# Substitutions in a Minibinder Against a Pseudomonas Response Regulator

The target is a response regulator from *Pseudomonas*, or possibly one domain of it.

Target sequence: MTEHKVAILLIEDDIATQILVRDVLECSGYTCTTVGSAEAGMRLLEAFKPALILLDINLPGMDGVTAARQLKSAPQTRSIKLIGMSAHALINEISQIETADFDDFITKPFSYKALLQVVEAQLAKS

Starting binder sequence: DEEAERILERVKEIAEENPDDEEKLREAGAEYLRRELGPEEEELYRIFFIYGYLEVNYGKEEAYDYLEMMIEKMVREKRAAQ

Backbone model:
């Protein structure tokens, strides 16, 4: 039973994906803050601690693998659940060392039900 | 929700009345939803933008599933405001 909204951060440069993911999460009772770059996300995380971060691996500027490494190395963010989003089953193309910083992945394209399933599973592990 | 399903079917019927003009189709569907459920015009524009994105990239079934989810949200909001 949830009596308050759990906060999720989405780091994603594609506007349509930002809107879609926010709609899905907010319809399910979460709050969702979106930023368009890893750099903007890092700045926001200095004062904001979401329960979970959805992170697109393919970002302009700092890529998602680099961002994940930084998030997991910093004490203030290392405990936050981190789900990677990939345009396809890129996990087989990324080394196990590079994927070790993510708690789970979702592949694009995804149904909204698949997105919710992954989010709910990671939040239940808290 | 039966109410959301009926409303979605009415939006689909409106689409069939305007098969040759996607912009008119979106405007007619949005106007119907605005009259029936009362969401802000900006929210309706956003919803149909995402509907179009999903239809092109993921197919009609996923687009309709999204639209139904958003209609269910609007129905709940209307009920809460009464």
């Amino acid at each position: 039973m949830t009596e308050h909204k759990v906060a999720i951060l989405l780091i994603e440069d594609d506007i349509a994906t930002q809107i879609l993911v926010r709609d899905v999460l907010e319809c399910s009772g979460y709050t969702c803050t979106t930023v368009g770059s890893a750099e903007a996300g890092m700045r926001l995380l200095e004062a904001f601690k979401p329960a979970l971060i959805l992170l697109d691996i393919n970002l302009p500027g700092m890529d998602g693998v680099t961002a994940a490494r930084q998030l997991k190395s910093a004490p203030q963010t290392r405990s936050i659940k981190l789900i990677g989003m990939s345009a396809h089953a890129l996990i087989n193309e990324i080394s196990q060392i590079e994927t070790a910083d993510f708690d789970d992945f979702i592949t694009k394209p995804f149904s909204y039900k698949a997105l919710l399933q992954v989010v709910e599973a990671q939040l239940a592990k808290s | 929700d039966e109410e959301a399903e009926r409303i979605l079917e009415r939006v689909k019927e409106i689409a069939e009345e305007n098969p040759d003009d996607e912009e008119k189709l979106r405007e007619a569907g949005a106007e119907y939803l605005r009259r029936e459920l009362g969401p802000e015009e900006e929210e309706l524009y956003r919803i149909f933008f995402i509907y179009g994105y999903l239809e092109v990239n993921y197919g009609k079934e996923e687009a309709y599933d999204y639209l139904e989810m958003m209609i269910e949200k609007m129905v709940r909001e209307k009920r809460a405001a009464q």

All structures and effects on binding described here come from computation, not from experiment.

## 1. Leu25 to Met and Leu54 to Met

Changing binder Leu25 and Leu54 to Met is predicted to stabilize the complex. Position 25, in helix 2, has no persistent target contact. In helix 3, Met54 rests against target Leu20 as the leucine does, and binder Tyr58 now reaches Leu20 too. Flexible methionine may let this hydrophobic cluster settle more closely, although neither substitution is tested alone. The variant becomes the baseline.

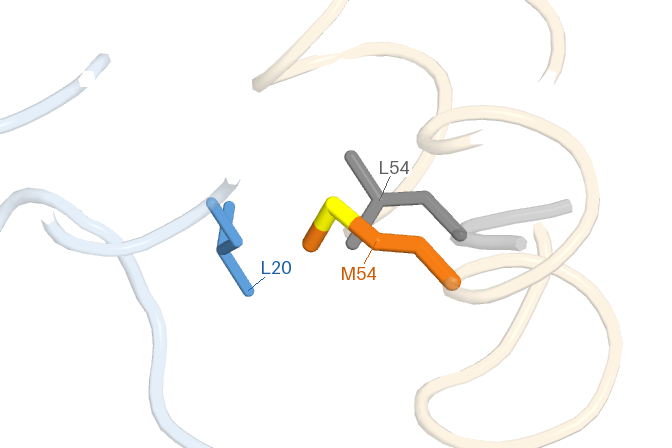
Leu54 to Met beside target Leu20, with the old side chain gray, the new one orange and the target blue. Each close-up shows one of several predicted models, with close polar atoms joined by dashes; only those that persist from model to model count as bonds in the text.

## 2. Tyr58 to Glu and Glu62 to Ile

With Tyr58 to Glu and Glu62 to Ile, predicted binding is much weaker. In the baseline, Tyr58 lies against target Leu20, Pro109 and Phe110, while Glu62, in helix 4, meets target Ser111. The variant cannot be placed reliably, so its contacts are unknown. A carboxylate plausibly suits the ring's nonpolar site poorly, but Ile62 may also contribute. Both substitutions are dropped.

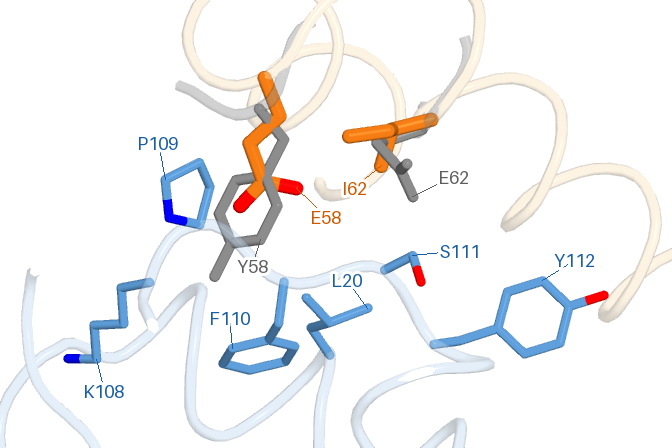
Tyr58 to Glu and Glu62 to Ile near target Leu20, Pro109, Phe110 and Ser111.

## 3. Arg46 to Val and Tyr58 to Val

Replacing both Arg46 and Tyr58 with Val makes binding less likely, by the model. Val46 still touches target Ile19 but loses the arginine's salt bridge to Asp23. Of the tyrosine's partners, the shorter Val58 keeps only target Pro109. Binder Tyr53 also loses a hydrogen bond to target Asp14. A new salt bridge from binder Asp65 to target Lys113 apparently fails to compensate, and the baseline stands.

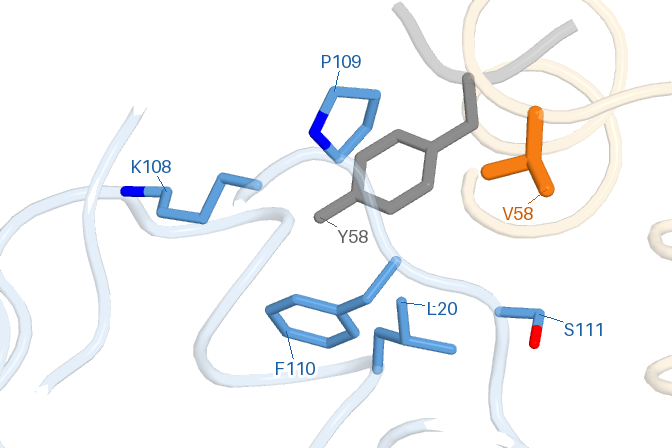
Tyr58 to Val near target Leu20, Pro109 and Phe110.

## 4. Tyr53 to Phe and Met54 to Ala

Tyr53 to Phe with Met54 to Ala gives stronger predicted binding. Without the hydroxyl, residue 53 gives up hydrogen bonds to target Asp14 and Thr17, but its ring now packs against Thr17 and Leu20 as well as Ala16. Ala54 leaves target Leu20 and only grazes Tyr112. Binder Glu62 gains packing and backbone-mediated hydrogen bonds with target Tyr112, while binder Met69 loses contact with target Asp23.

The small alanine may make room for the neighboring ring to reach Leu20, though the two effects cannot be separated. Both substitutions enter the baseline.

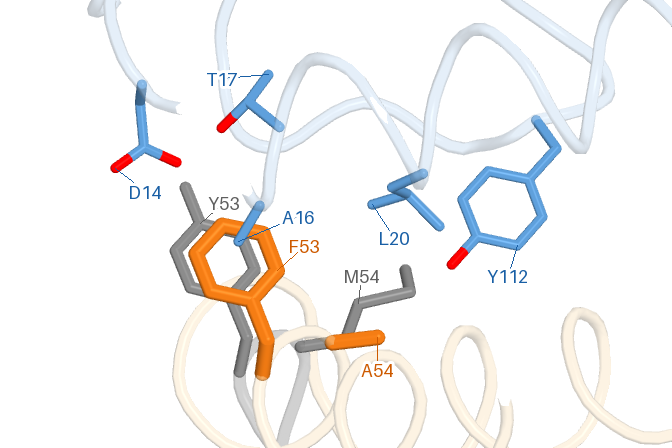
Tyr53 to Phe and Met54 to Ala with target Asp14, Ala16, Thr17, Leu20 and Tyr112.

## 5. Glu62 to Asp and Met69 to Phe

Together, Glu62 to Asp and Met69 to Phe are predicted to destabilize the complex greatly. Baseline Glu62 engages target Ser111 and Tyr112, and Met69 lies on target Val24 and Cys27. No dependable arrangement emerges for the variant. Aspartate keeps the charge but may be too short, and a rigid ring may not fit where methionine bends. Neither is kept.

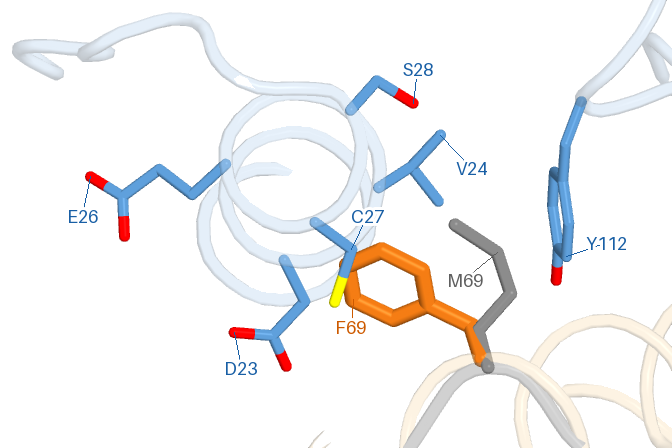
Met69 to Phe, overlaid on the baseline pose, near target Val24, Cys27 and Tyr112.

## 6. Leu8 to Phe and Glu40 to Ser

The variant carrying Leu8 to Phe and Glu40 to Ser is more likely to bind, by the model. Position 8 lies in helix 1 and position 40 in a loop, and neither holds a target contact before or after. The contacts therefore leave the gain unexplained. This variant is the new baseline.

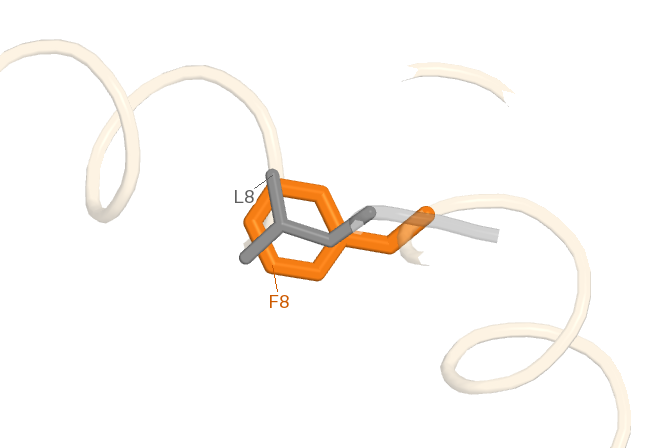
Leu8 to Phe, with no target residue near enough to show.

## 7. Ile50 to Thr and Tyr58 to Trp

Predicted binding weakens sharply with Ile50 to Thr and Tyr58 to Trp. From helix 3, baseline Ile50 covers target Ala16, Ile19 and Leu20, sharing Leu20 with binder Tyr58. The variant's placement is uncertain. Threonine brings a hydroxyl to a nonpolar patch and tryptophan may crowd the site at target Pro109, so either could be responsible. The baseline is retained.

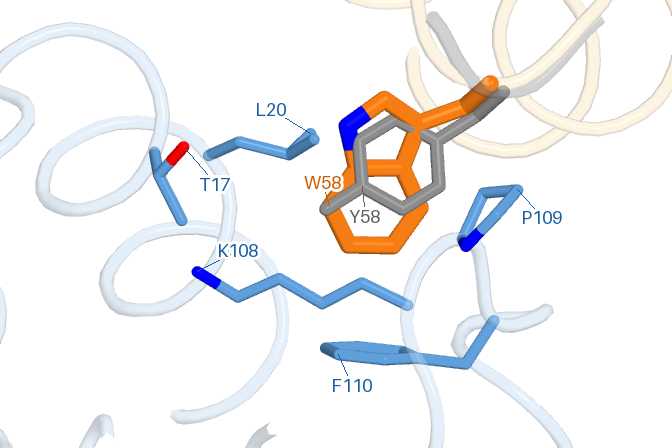
Tyr58 to Trp near target Leu20, Pro109 and Phe110.

## 8. Tyr45 to Arg and Ile50 to Thr

Combining Tyr45 to Arg with Ile50 to Thr makes binding far less likely, by the model. Neither residue at position 45 engages the target consistently. Thr50 keeps target Ile19 and Leu20 but loses Ala16, which suggests poorer hydrophobic coverage, although an indirect effect of Arg45 remains possible. The pair is discarded.

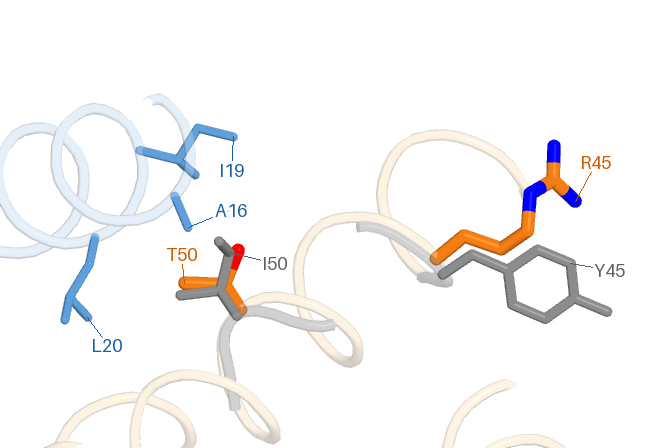
Ile50 to Thr and Tyr45 to Arg, with target Ala16, Ile19 and Leu20.

## 9. Glu62 to Leu and Met69 to Tyr

Substituting Glu62 to Leu and Met69 to Tyr is predicted to destabilize the complex severely, and the baseline stays. The variant has no trustworthy bound structure. A leucine side chain cannot reproduce the glutamate's hydrogen bond to the backbone of target Tyr112. Tyrosine at 69, like phenylalanine earlier, may be too bulky against target Val24, Cys27 and Tyr112. Because these positions again change together, the cause remains unresolved.

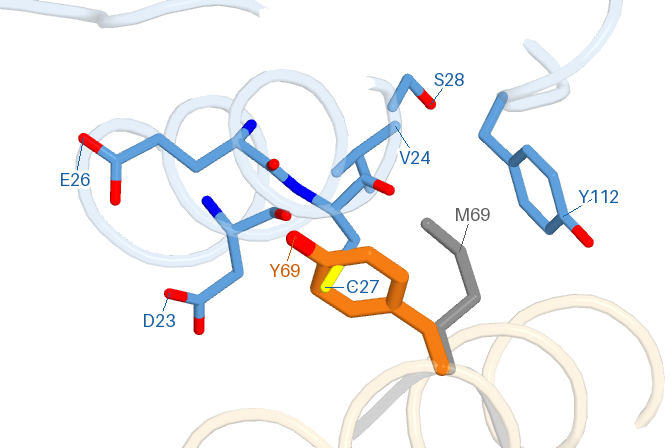
Met69 to Tyr, overlaid on the baseline pose, near target Val24, Cys27 and Tyr112.

## 10. Ile50 to Thr and Arg79 to Glu

Ile50 to Thr with Arg79 to Glu yields weaker predicted binding and is not adopted. Thr50 again loses target Ala16 while holding Ile19 and Leu20. Position 79, in helix 4, forms no lasting target contact with either charge. The contacts do not show why the penalty is milder than in variant 8.

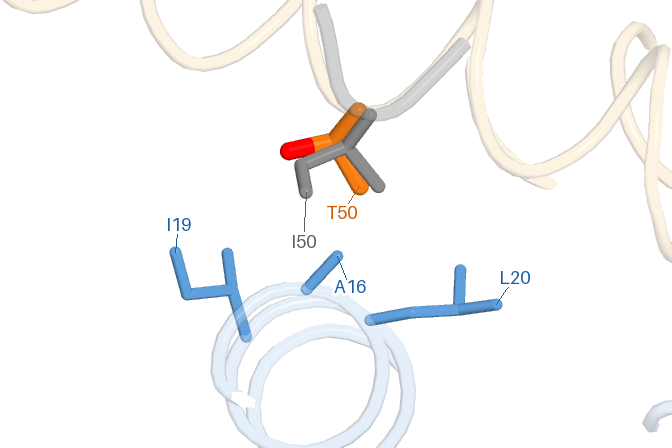
Ile50 to Thr against target Ala16, Ile19 and Leu20.

## 11. Pro19 to Ala and Phe49 to Tyr

Changing binder Pro19 to Ala and Phe49 to Tyr leaves predicted binding essentially unchanged. Loop position 19 has no regular target partner, and either ring at 49 merely brushes target Ala16, consistent with a tolerant edge position. Binder Arg46 comes near the similarly charged target Arg22 without evident net cost. The baseline is kept.

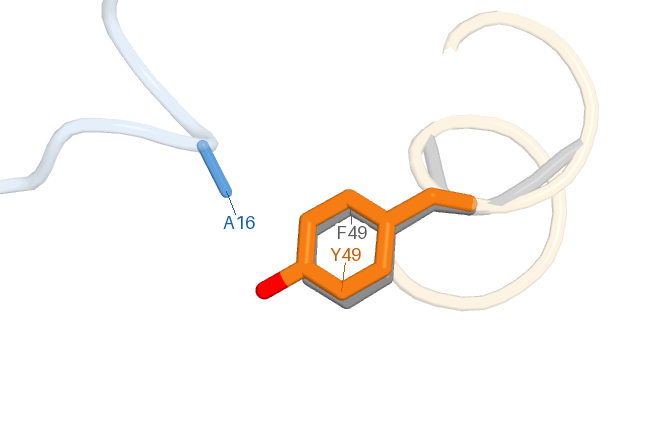
Phe49 to Tyr beside target Ala16.

## 12. Ile50 to Thr and Glu61 to Lys

By the model, Ile50 to Thr with Glu61 to Lys is much less likely to bind, so neither carries forward. Position 61 makes no sustained target contact, Thr50 once more loses target Ala16, and binder Arg46 approaches target Arg22. That approach is tolerated in variant 11, whereas losses accompany Thr50 with different partners. The pattern implicates threonine without isolating it.

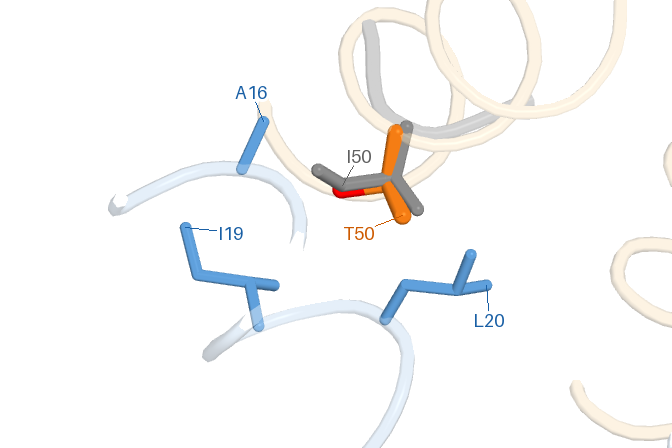
Ile50 to Thr facing target Ala16, Ile19 and Leu20.

## 13. Phe53 to Ser and Glu72 to Arg

Phe53 to Ser and Glu72 to Arg are predicted to destabilize the complex strongly. Baseline Phe53 spans target Ala16, Thr17 and Leu20, whereas Glu72 has no stable partner on the target. The variant's contacts cannot be assigned, but replacing a broad ring with a small polar group seems the likelier cause. The baseline holds.

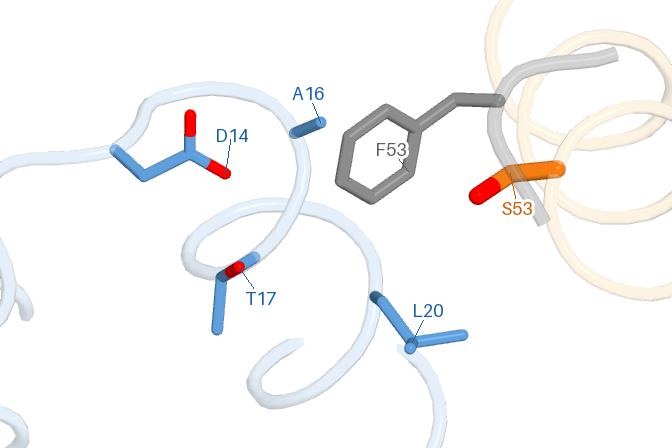
Phe53 to Ser near target Asp14, Ala16, Thr17 and Leu20.

## 14. Lys73 to Asn and Arg76 to Lys

With Lys73 to Asn and Arg76 to Lys, predicted binding is far weaker. In helix 4 of the baseline, Lys73 leans on target Cys27 and Arg76 just reaches it. Asparagine lacks lysine's long aliphatic stem, which may matter here, but such modest contacts hardly explain why the variant finds no reliable placement. It is set aside.

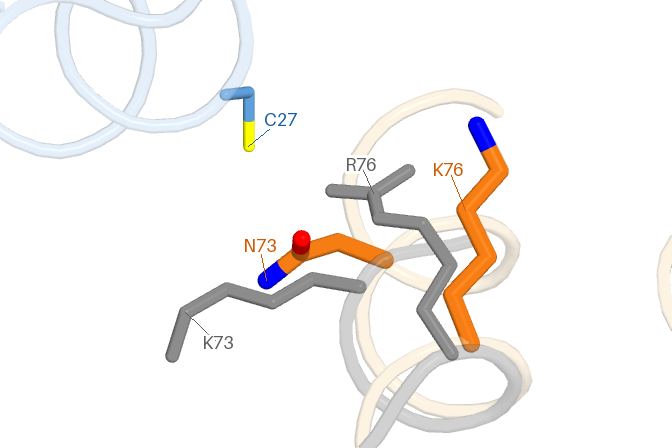
Lys73 to Asn and Arg76 to Lys beside target Cys27.

## 15. Ile50 to Trp and Phe53 to Thr

Introducing Ile50 to Trp and Phe53 to Thr makes binding much less likely, by the model, and the baseline remains. The original residues jointly cover target Ala16 and Leu20, while the variant's bound geometry is unresolved. Tryptophan may overfill one site as threonine underfills the next.

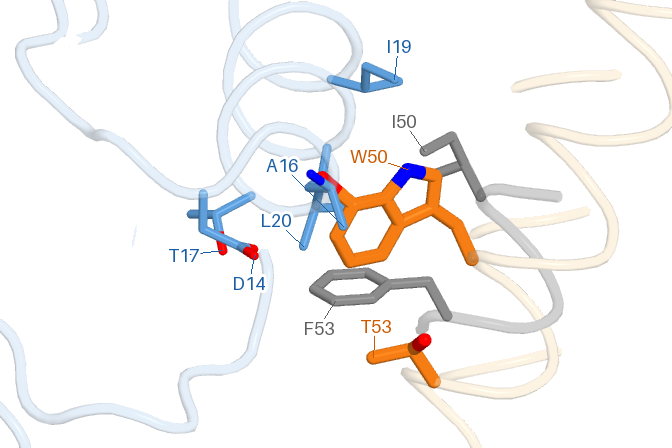
Ile50 to Trp and Phe53 to Thr near target Ala16, Thr17, Ile19 and Leu20.

## 16. Phe53 to Tyr and Glu62 to Lys

Much weaker binding is predicted for Phe53 to Tyr with Glu62 to Lys, and neither is retained. No convincing complex results. Tyrosine returns a hydroxyl to the ring on target Ala16, Thr17 and Leu20, while lysine reverses the charge beside target Ser111 and Tyr112. Earlier designs accommodate Tyr53, which casts suspicion on Lys62, although those designs lack Ala54.

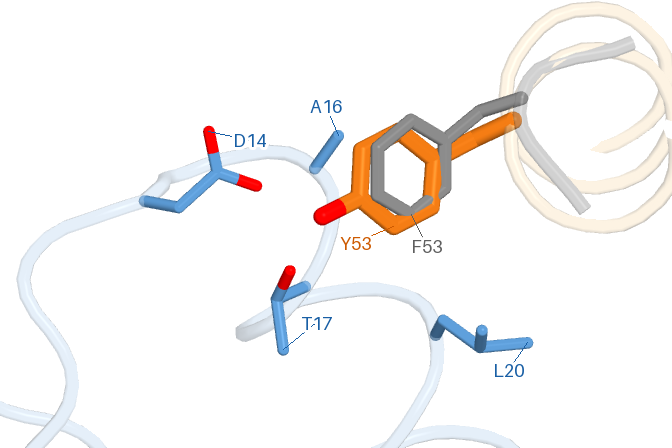
Phe53 to Tyr, overlaid on the baseline pose, near target Asp14, Ala16, Thr17 and Leu20.

## The resulting design and the target's preferences

Variant 6 is the best overall, with far stronger predicted binding than the starting design. It carries Leu8 to Phe, Leu25 to Met, Glu40 to Ser, Tyr53 to Phe and Leu54 to Ala.

Final binder sequence: DEEAERIFERVKEIAEENPDDEEKMREAGAEYLRRELGPSEEELYRIFFIYGFAEVNYGKEEAYDYLEMMIEKMVREKRAAQ

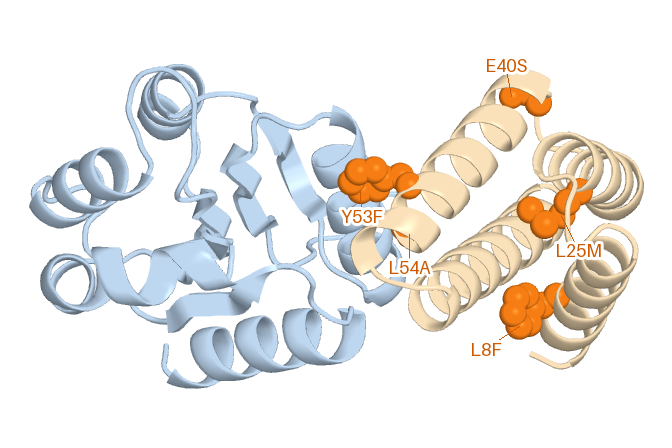
The final complex, with the target pale blue, the binder pale orange and side chains differing from the start as orange spheres.

The predictions favor a hydrophobic face on binder helix 3 around target Leu20: branched, nonpolar Ile50 over target Ala16 and Ile19, aromatic Phe53 paired with a small Ala54, and Tyr58 against target Pro109 and Phe110. On helix 4, they favor Glu62 hydrogen bonding to the backbone of target Tyr112, flexible Met69 on target Val24 and Cys27, and long Lys73 at Cys27. Binder Asp65 on target Tyr112, and binder Tyr66 and Met70 on target Asp23, also line the interface but are never varied.

Judging from paired substitutions, the predictions disfavor small polar residues at binder positions 50 and 53, tryptophan at 50, aromatic rings at 69, and the tested replacements of Tyr58, Glu62 and Lys73.